Designing a minibinder against a mobile element protein from Hyphomicrobiales

The starting design is an 81-residue helical minibinder that lies with its second helix against the target, a mobile element protein from Hyphomicrobiales. All structures and outcomes here are computed predictions, untested by experiment.

Target sequence, possibly one domain of the protein: MPTSSCYGLSPTNEEERIYLESLIREDFERCHPDDTFDDLKRRASFSKEDKGLLRDWMAVAARRAAADPARTSRLTTAA

Starting binder sequence: SKSMDYEKIKKEIDKFEEKIEELYKKEGSEDLRIMLAYLIELRILAKNGSVERLERYLNRISSFSDEFESLKKIILRIIRQ

In silico complex, binder last:
Amino acid sequence: MPTSSCYGLSPTNEEERIYLESLIREDFERCHPDDTFDDLKRRASFSKEDKGLLRDWMAVAARRAAADPARTSRLTTAA
Amino acid sequence: SKSMDYEKIKKEIDKFEEKIEELYKKEGSEDLRIMLAYLIELRILAKNGSVERLERYLNRISSFSDEFESLKKIILRIIRQ
Repeated sequence: MPTSSCYGLSPTNEEERIYLESLIREDFERCHPDDTFDDLKRRASFSKEDKGLLRDWMAVAARRAAADPARTSRLTTAA
Repeated sequence: SKSMDYEKIKKEIDKFEEKIEELYKKEGSEDLRIMLAYLIELRILAKNGSVERLERYLNRISSFSDEFESLKKIILRIIRQ
């Protein structure tokens, strides 16, 4: 039944998150050679500064996705 | 402590980023990609108001190029007013 109290985390939402992360993961790790994006995500659960850092990196990803012709074509084709 | 003048810092980062983005589109080098990545985090740190983290980060990336050393001096001047 409803173990999905986090309803906004559907499989489609997860696929979108994975795509967005792929747009910035390498850049994050380029400026943090001793860190990983996955570790940032983990720290964001208990660090307000890292939560803000994660959010802002994901905002960059969203802006890149909006400008990405492949994503725009994919969304248009899927409709 | 006092919040940084994010709008002034953002404008300087924007100008710098525009130049690097144009070069990256033409050359596509990994160094230019790294510089673009540095700017992403620099903007984030300036926005969060973490002066100590921002200064530490500026010191770290300034050795990457003379352009970043110049950008560091500009930003530190803005922070200190």

Along helix 2, binder E30 and R33 form salt bridges with target R30 and D27, respectively. Binder I34, A37 and Y38 rest on target R30, D27 and C31, and binder E41 hydrogen-bonds to target H32 and W57. Binder I40 and I44 cover a largely hydrophobic patch around target L53, W57 and V60. From helix 3, binder R53 pairs with target E49.

1. Binder E30, in helix 2, forms a salt bridge with target R30. What does E30→Q do? It brings a large predicted loss, and the mutant cannot be placed reliably on the target. Glutamine has glutamate's size without its charge, which suggests that the charge matters.

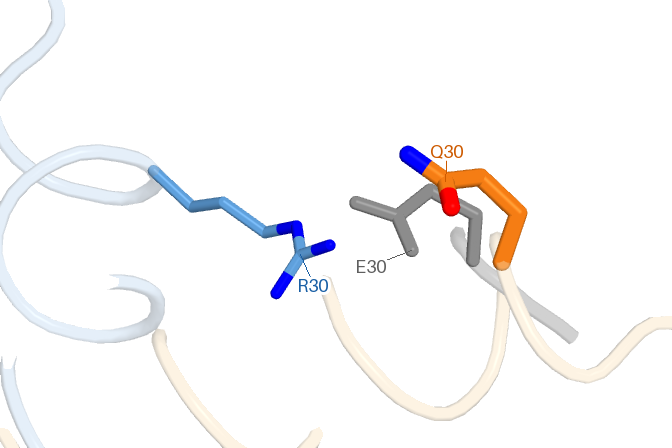
Binder E30→Q beside target R30, with the old side chain gray, the new one orange and the target blue. The close-ups each come from a single predicted structure, whose polar contacts are dashed; the discussion ignores those that don't recur across predictions.

2. What if E30→F puts an aromatic ring in place of that same partner of target R30? The mutant is predicted to bind much more weakly than the starting design. Its placement is uncertain, and the missing negative charge is again a plausible cause.

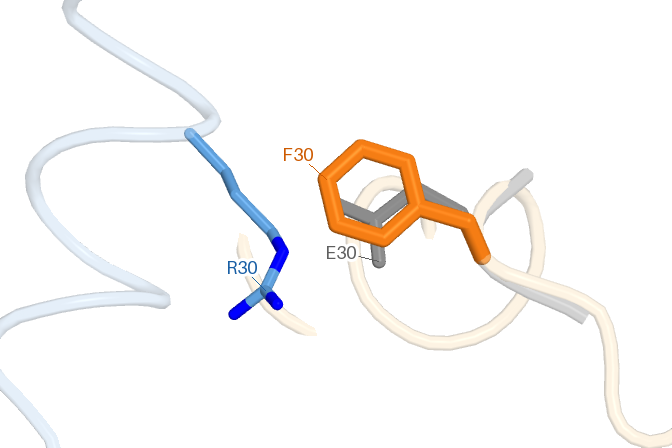
Binder E30→F near target R30, with the mutant laid onto the earlier design's pose.

3. Binder I44, in helix 2, sits against target L53, D56 and W57. How does I44→Y fare? The predicted loss is large, with no dependable picture of the complex. Tyrosine may be too bulky for this patch.

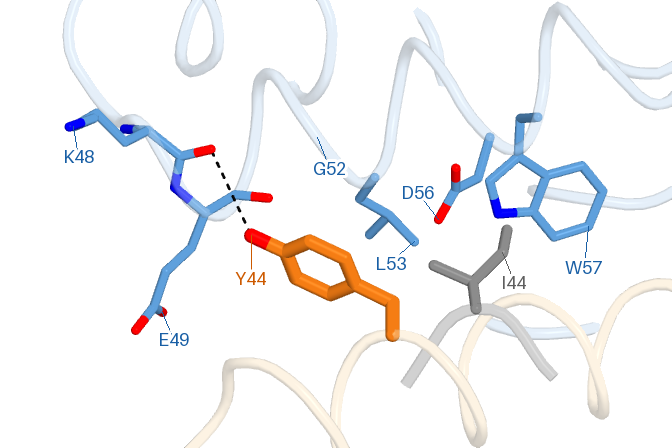
Binder I44→Y among target residues including L53, D56 and W57.

4. How does the subtler I44→L fare against the same three target residues? It too is predicted to bind much more weakly, and its contacts cannot be trusted. Leucine matches isoleucine in size but branches farther from the backbone, so shape may count here.

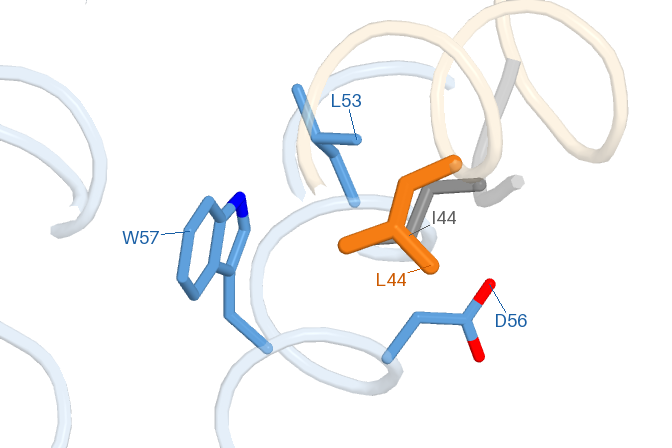
Binder I44→L with target L53, D56 and W57.

5. Binder E7 in helix 1 and E52 in helix 3 make no lasting contact with the target. What follows from E7→S with E52→D? A large predicted loss follows, again without a reliable placement. The contacts do not explain it. The starting design may simply be easy to unsettle, a reason to read the preceding losses cautiously.

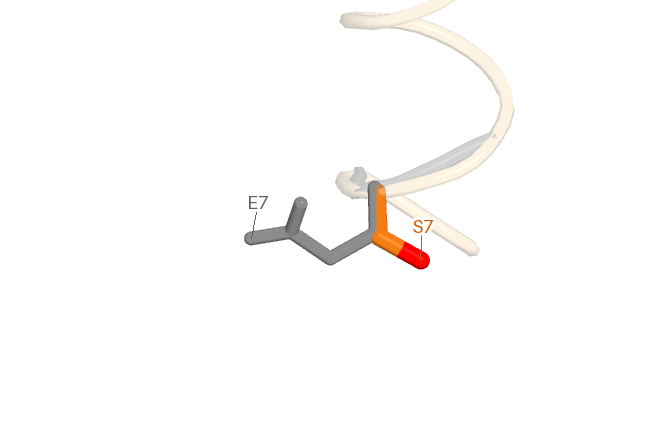
Binder E7→S laid onto the earlier design's pose, with no target residue near enough to draw.

6. In helix 2, binder I34 touches target R30, while binder E41 hydrogen-bonds to target H32 and W57. What comes of I34→V with E41→V? Predicted binding is much weaker, so the starting design remains the running best. No trustworthy complex emerges. Valine cannot make glutamate's hydrogen bonds, though either substitution could be responsible.

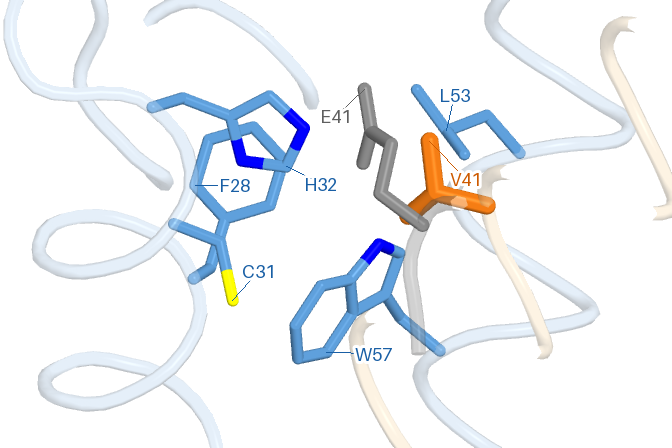
Binder E41→V with target residues including C31, H32 and W57.

7. Binder Y57, in helix 3, only grazes target C31. What happens when Y57→F removes its hydroxyl? The result is a large predicted gain, and this mutant becomes the running best. Binder F57 now settles against target C31, as does binder E41. The hydroxyl may have hindered a close fit, since burying a polar group without a partner is costly.

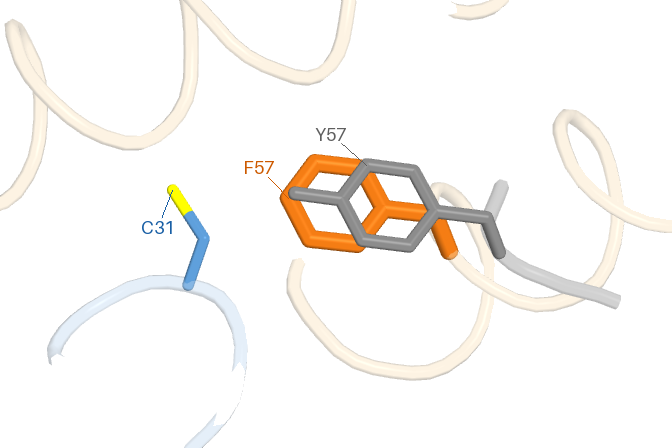
Binder Y57→F beside target C31.

8. In the running best, binder E30 pairs with target R30 and binder I34 just brushes it. What is the effect of E30→D with I34→M? The pair gives a large predicted loss and is dropped. Binder M34 lies against target R30, but D30 holds no steady contact. Losing the salt bridge may be the cause, whether through the shorter acid, the longer methionine or both.

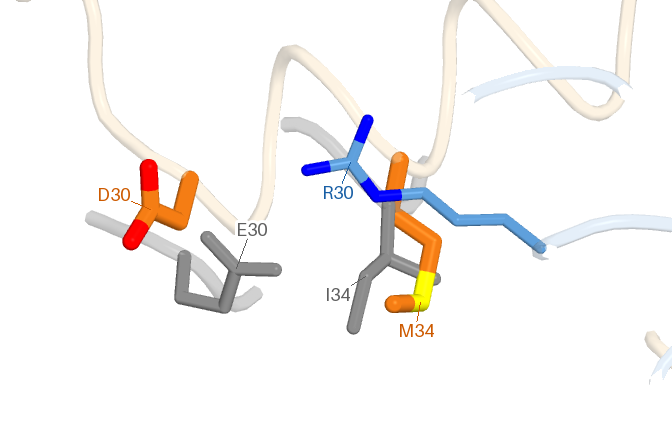
Binder E30→D and I34→M around target R30.

9. Binder I34 lightly touches target R30, and binder R60, in helix 3, hydrogen-bonds to the backbone of target C31. How do I34→T and R60→W fare together? The mutant is predicted to bind more tightly, and both are carried forward. Binder T34 hydrogen-bonds to target R30, and W60 rests on target C31 and P33. Binder R33 also gains a salt bridge with target E26 and loses its closeness to the like-charged target R64. A polar partner for arginine and a ring against proline could each help, but their shares cannot be separated here.

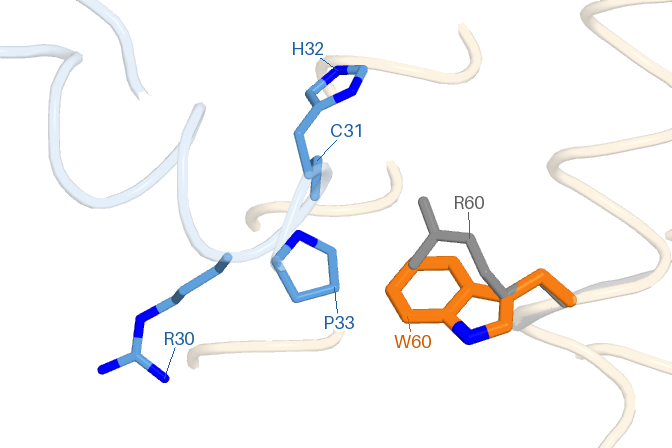
Binder R60→W with target R30, C31, H32 and P33.

10. Binder S50, in the loop before helix 3, has no regular target partner. What does S50→L bring? It brings a predicted gain and a new running best. Binder L50 nestles against target E49 and L53, probably extending the hydrophobic contact. Binder I44 picks up contact with target L53, and binder K47 and R53 gain salt bridges with target D56 and D50, respectively. Packing is lost between binder I40 and target D27, and between binder N48 and target D56.

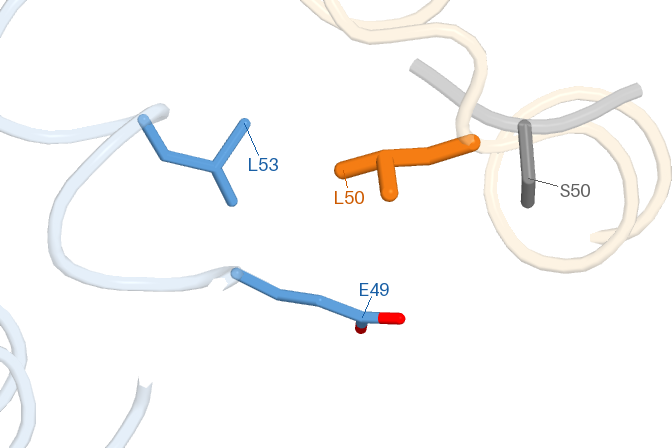
Binder S50→L beside target E49 and L53.

11. With binder I44 resting on target L53, D56 and W57, what does I44→V do? Predicted binding is about the same, and the running best keeps I44. Valine retains all three contacts. Unlike leucine and tyrosine, it shares isoleucine's branch next to the backbone, which may suit the site, although those two were tried in a possibly more fragile design.

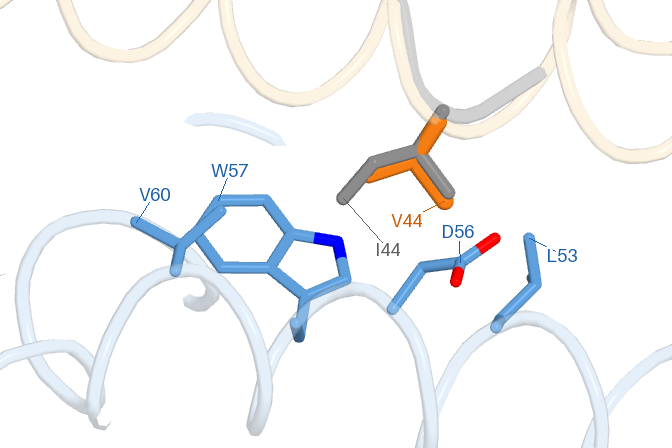
Binder I44→V with target L53, D56, W57 and V60.

12. Binder L50 lies against target E49 and L53. How does L50→I compare? The prediction hardly moves, and L50 stays. Isoleucine reaches the same two residues, suggesting that this loop position needs hydrophobic bulk more than an exact shape.

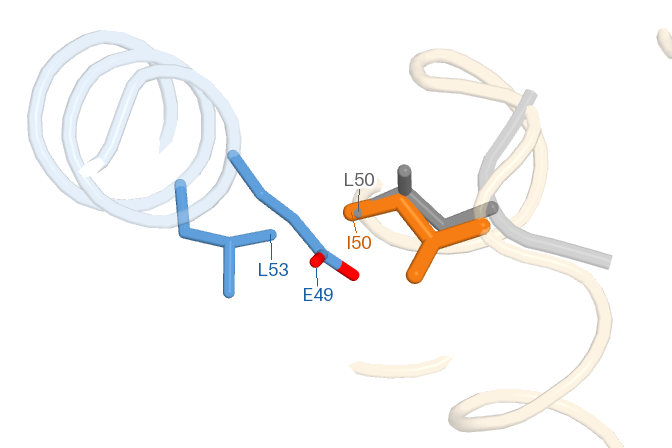
Binder L50→I beside target E49 and L53.

13. Binder F57 presses against target C31. What if F57→K puts a charged chain there? There is no clear predicted change, and F57 is retained. Binder K57 hydrogen-bonds to the backbone of target C31, while binder N48 gains contact with target L53. These contacts may offset the missing ring, and the earlier gain may have owed more to removing tyrosine's hydroxyl than to phenylalanine itself.

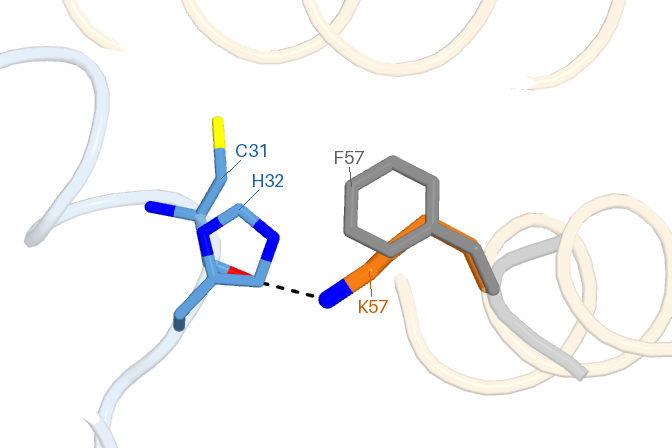
Binder F57→K with target C31 and H32.

14. Binder R33, in helix 2, forms a salt bridge with target D27 and lies against the like-charged target R30. What follows from R33→I? The mutant is predicted to bind about as well and is not adopted. Isoleucine only skims both residues, and binder E30 is no longer close to target E26. The lost attraction and the relieved repulsions may roughly cancel.

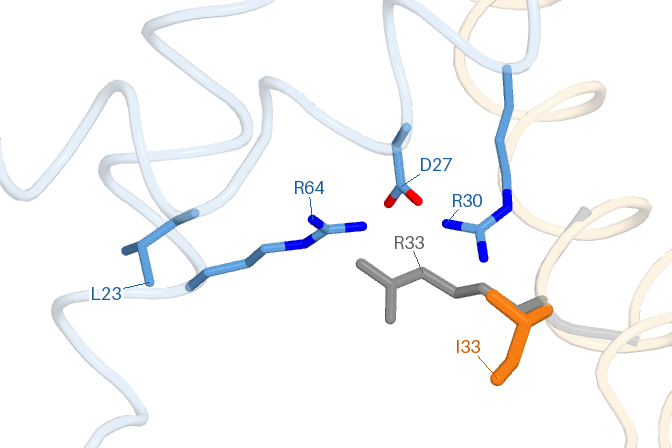
Binder R33→I with target L23, D27, R30 and R64.

15. Binder E30 pairs with target R30 while sitting near the like-charged target E26. What does E30→D do alone? It leaves predicted binding essentially level, and E30 stays. Here aspartate keeps the salt bridge, supporting the idea that either acid serves if it reaches the arginine. The loss in mutant 8 may therefore reflect M34 or the different surrounding design.

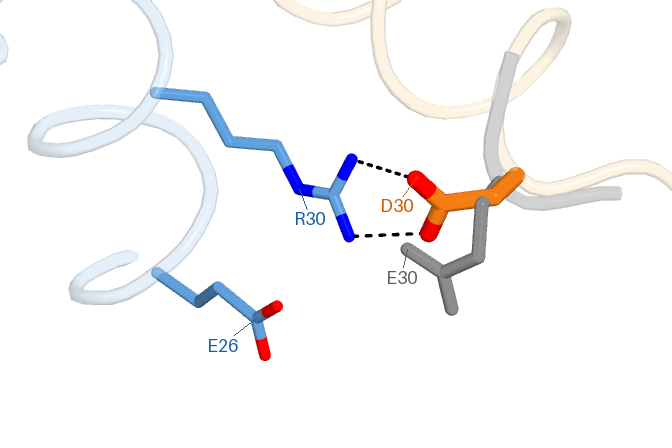
Binder E30→D with target E26 and R30.

16. Binder W60 covers target C31 and P33. How does W60→N fare? Little changes in predicted binding, and the running best stands. Asparagine makes no lasting target contact, while binder F57 gains one with target H32. That may compensate, or T34 may have supplied much of the gain in mutant 9.

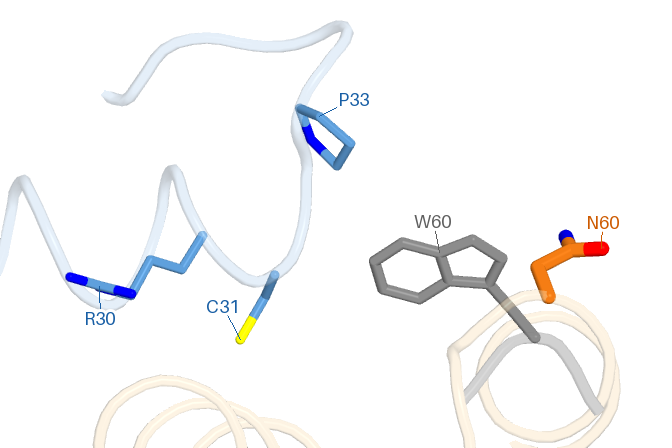
Binder W60→N with target R30, C31 and P33.

17. Binder L50 touches target E49 and L53. What is the effect of L50→A? It gives a predicted loss, so leucine stays. Alanine has no steady contact with the target and, like the original serine, is probably too short to reach.

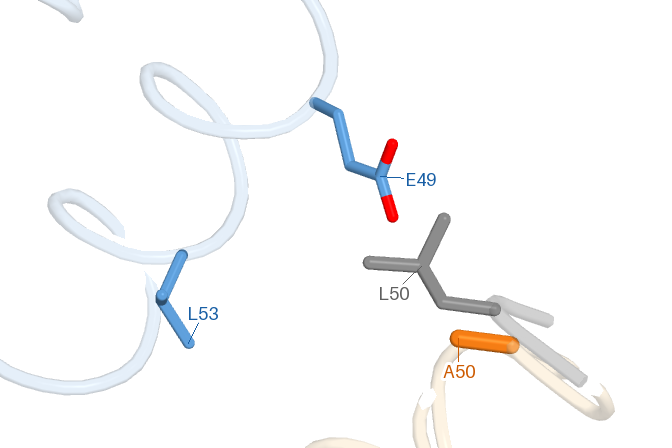
Binder L50→A beside target E49 and L53.

The best design overall is mutant 10, which carries I34→T, S50→L, Y57→F and R60→W. It is predicted to bind much more tightly than the starting design, and its interface is modelled with confidence.

Final binder sequence: SKSMDYEKIKKEIDKFEEKIEELYKKEGSEDLRTMLAYLIELRILAKNGLVERLERFLNWISSFSDEFESLKKIILRIIRQ

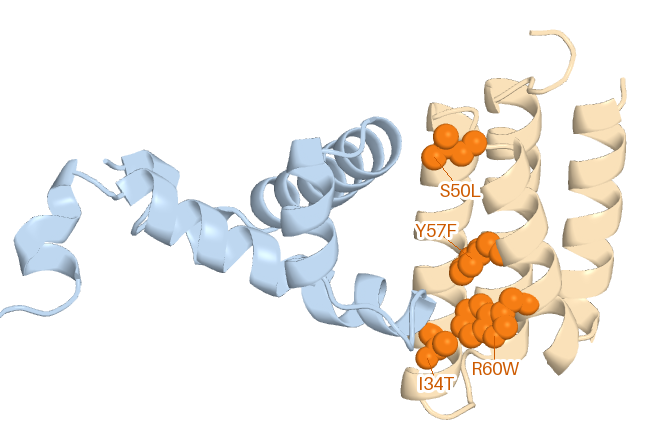
The whole final complex, with the target pale blue, the binder pale orange and the side chains that differ from the start as orange spheres.

The predictions favor a binder whose helix 2 carries the interface. At one end, they favor an acid at binder position 30 to pair with target R30, with T34 offering a hydrogen bond that was never tested alone. In the middle, the best design keeps binder E41 for target H32 and W57, and I40 against target W57 and V60. Around target L53, they favor isoleucine or valine at binder position 44 and leucine or isoleucine at 50, flanked by binder K47 and R53 facing the target's acids. Beside target C31, phenylalanine or lysine serves at binder position 57, while positions 33 and 60 each tolerate a very different side chain.

They argue against an uncharged residue at binder position 30, leucine or tyrosine at 44, a short side chain at 50 and tyrosine at 57. They also disfavor the pairs I34→V with E41→V, E30→D with I34→M, and E7→S with E52→D, the last a reminder that substitutions outside the contact surface can weaken predicted binding too.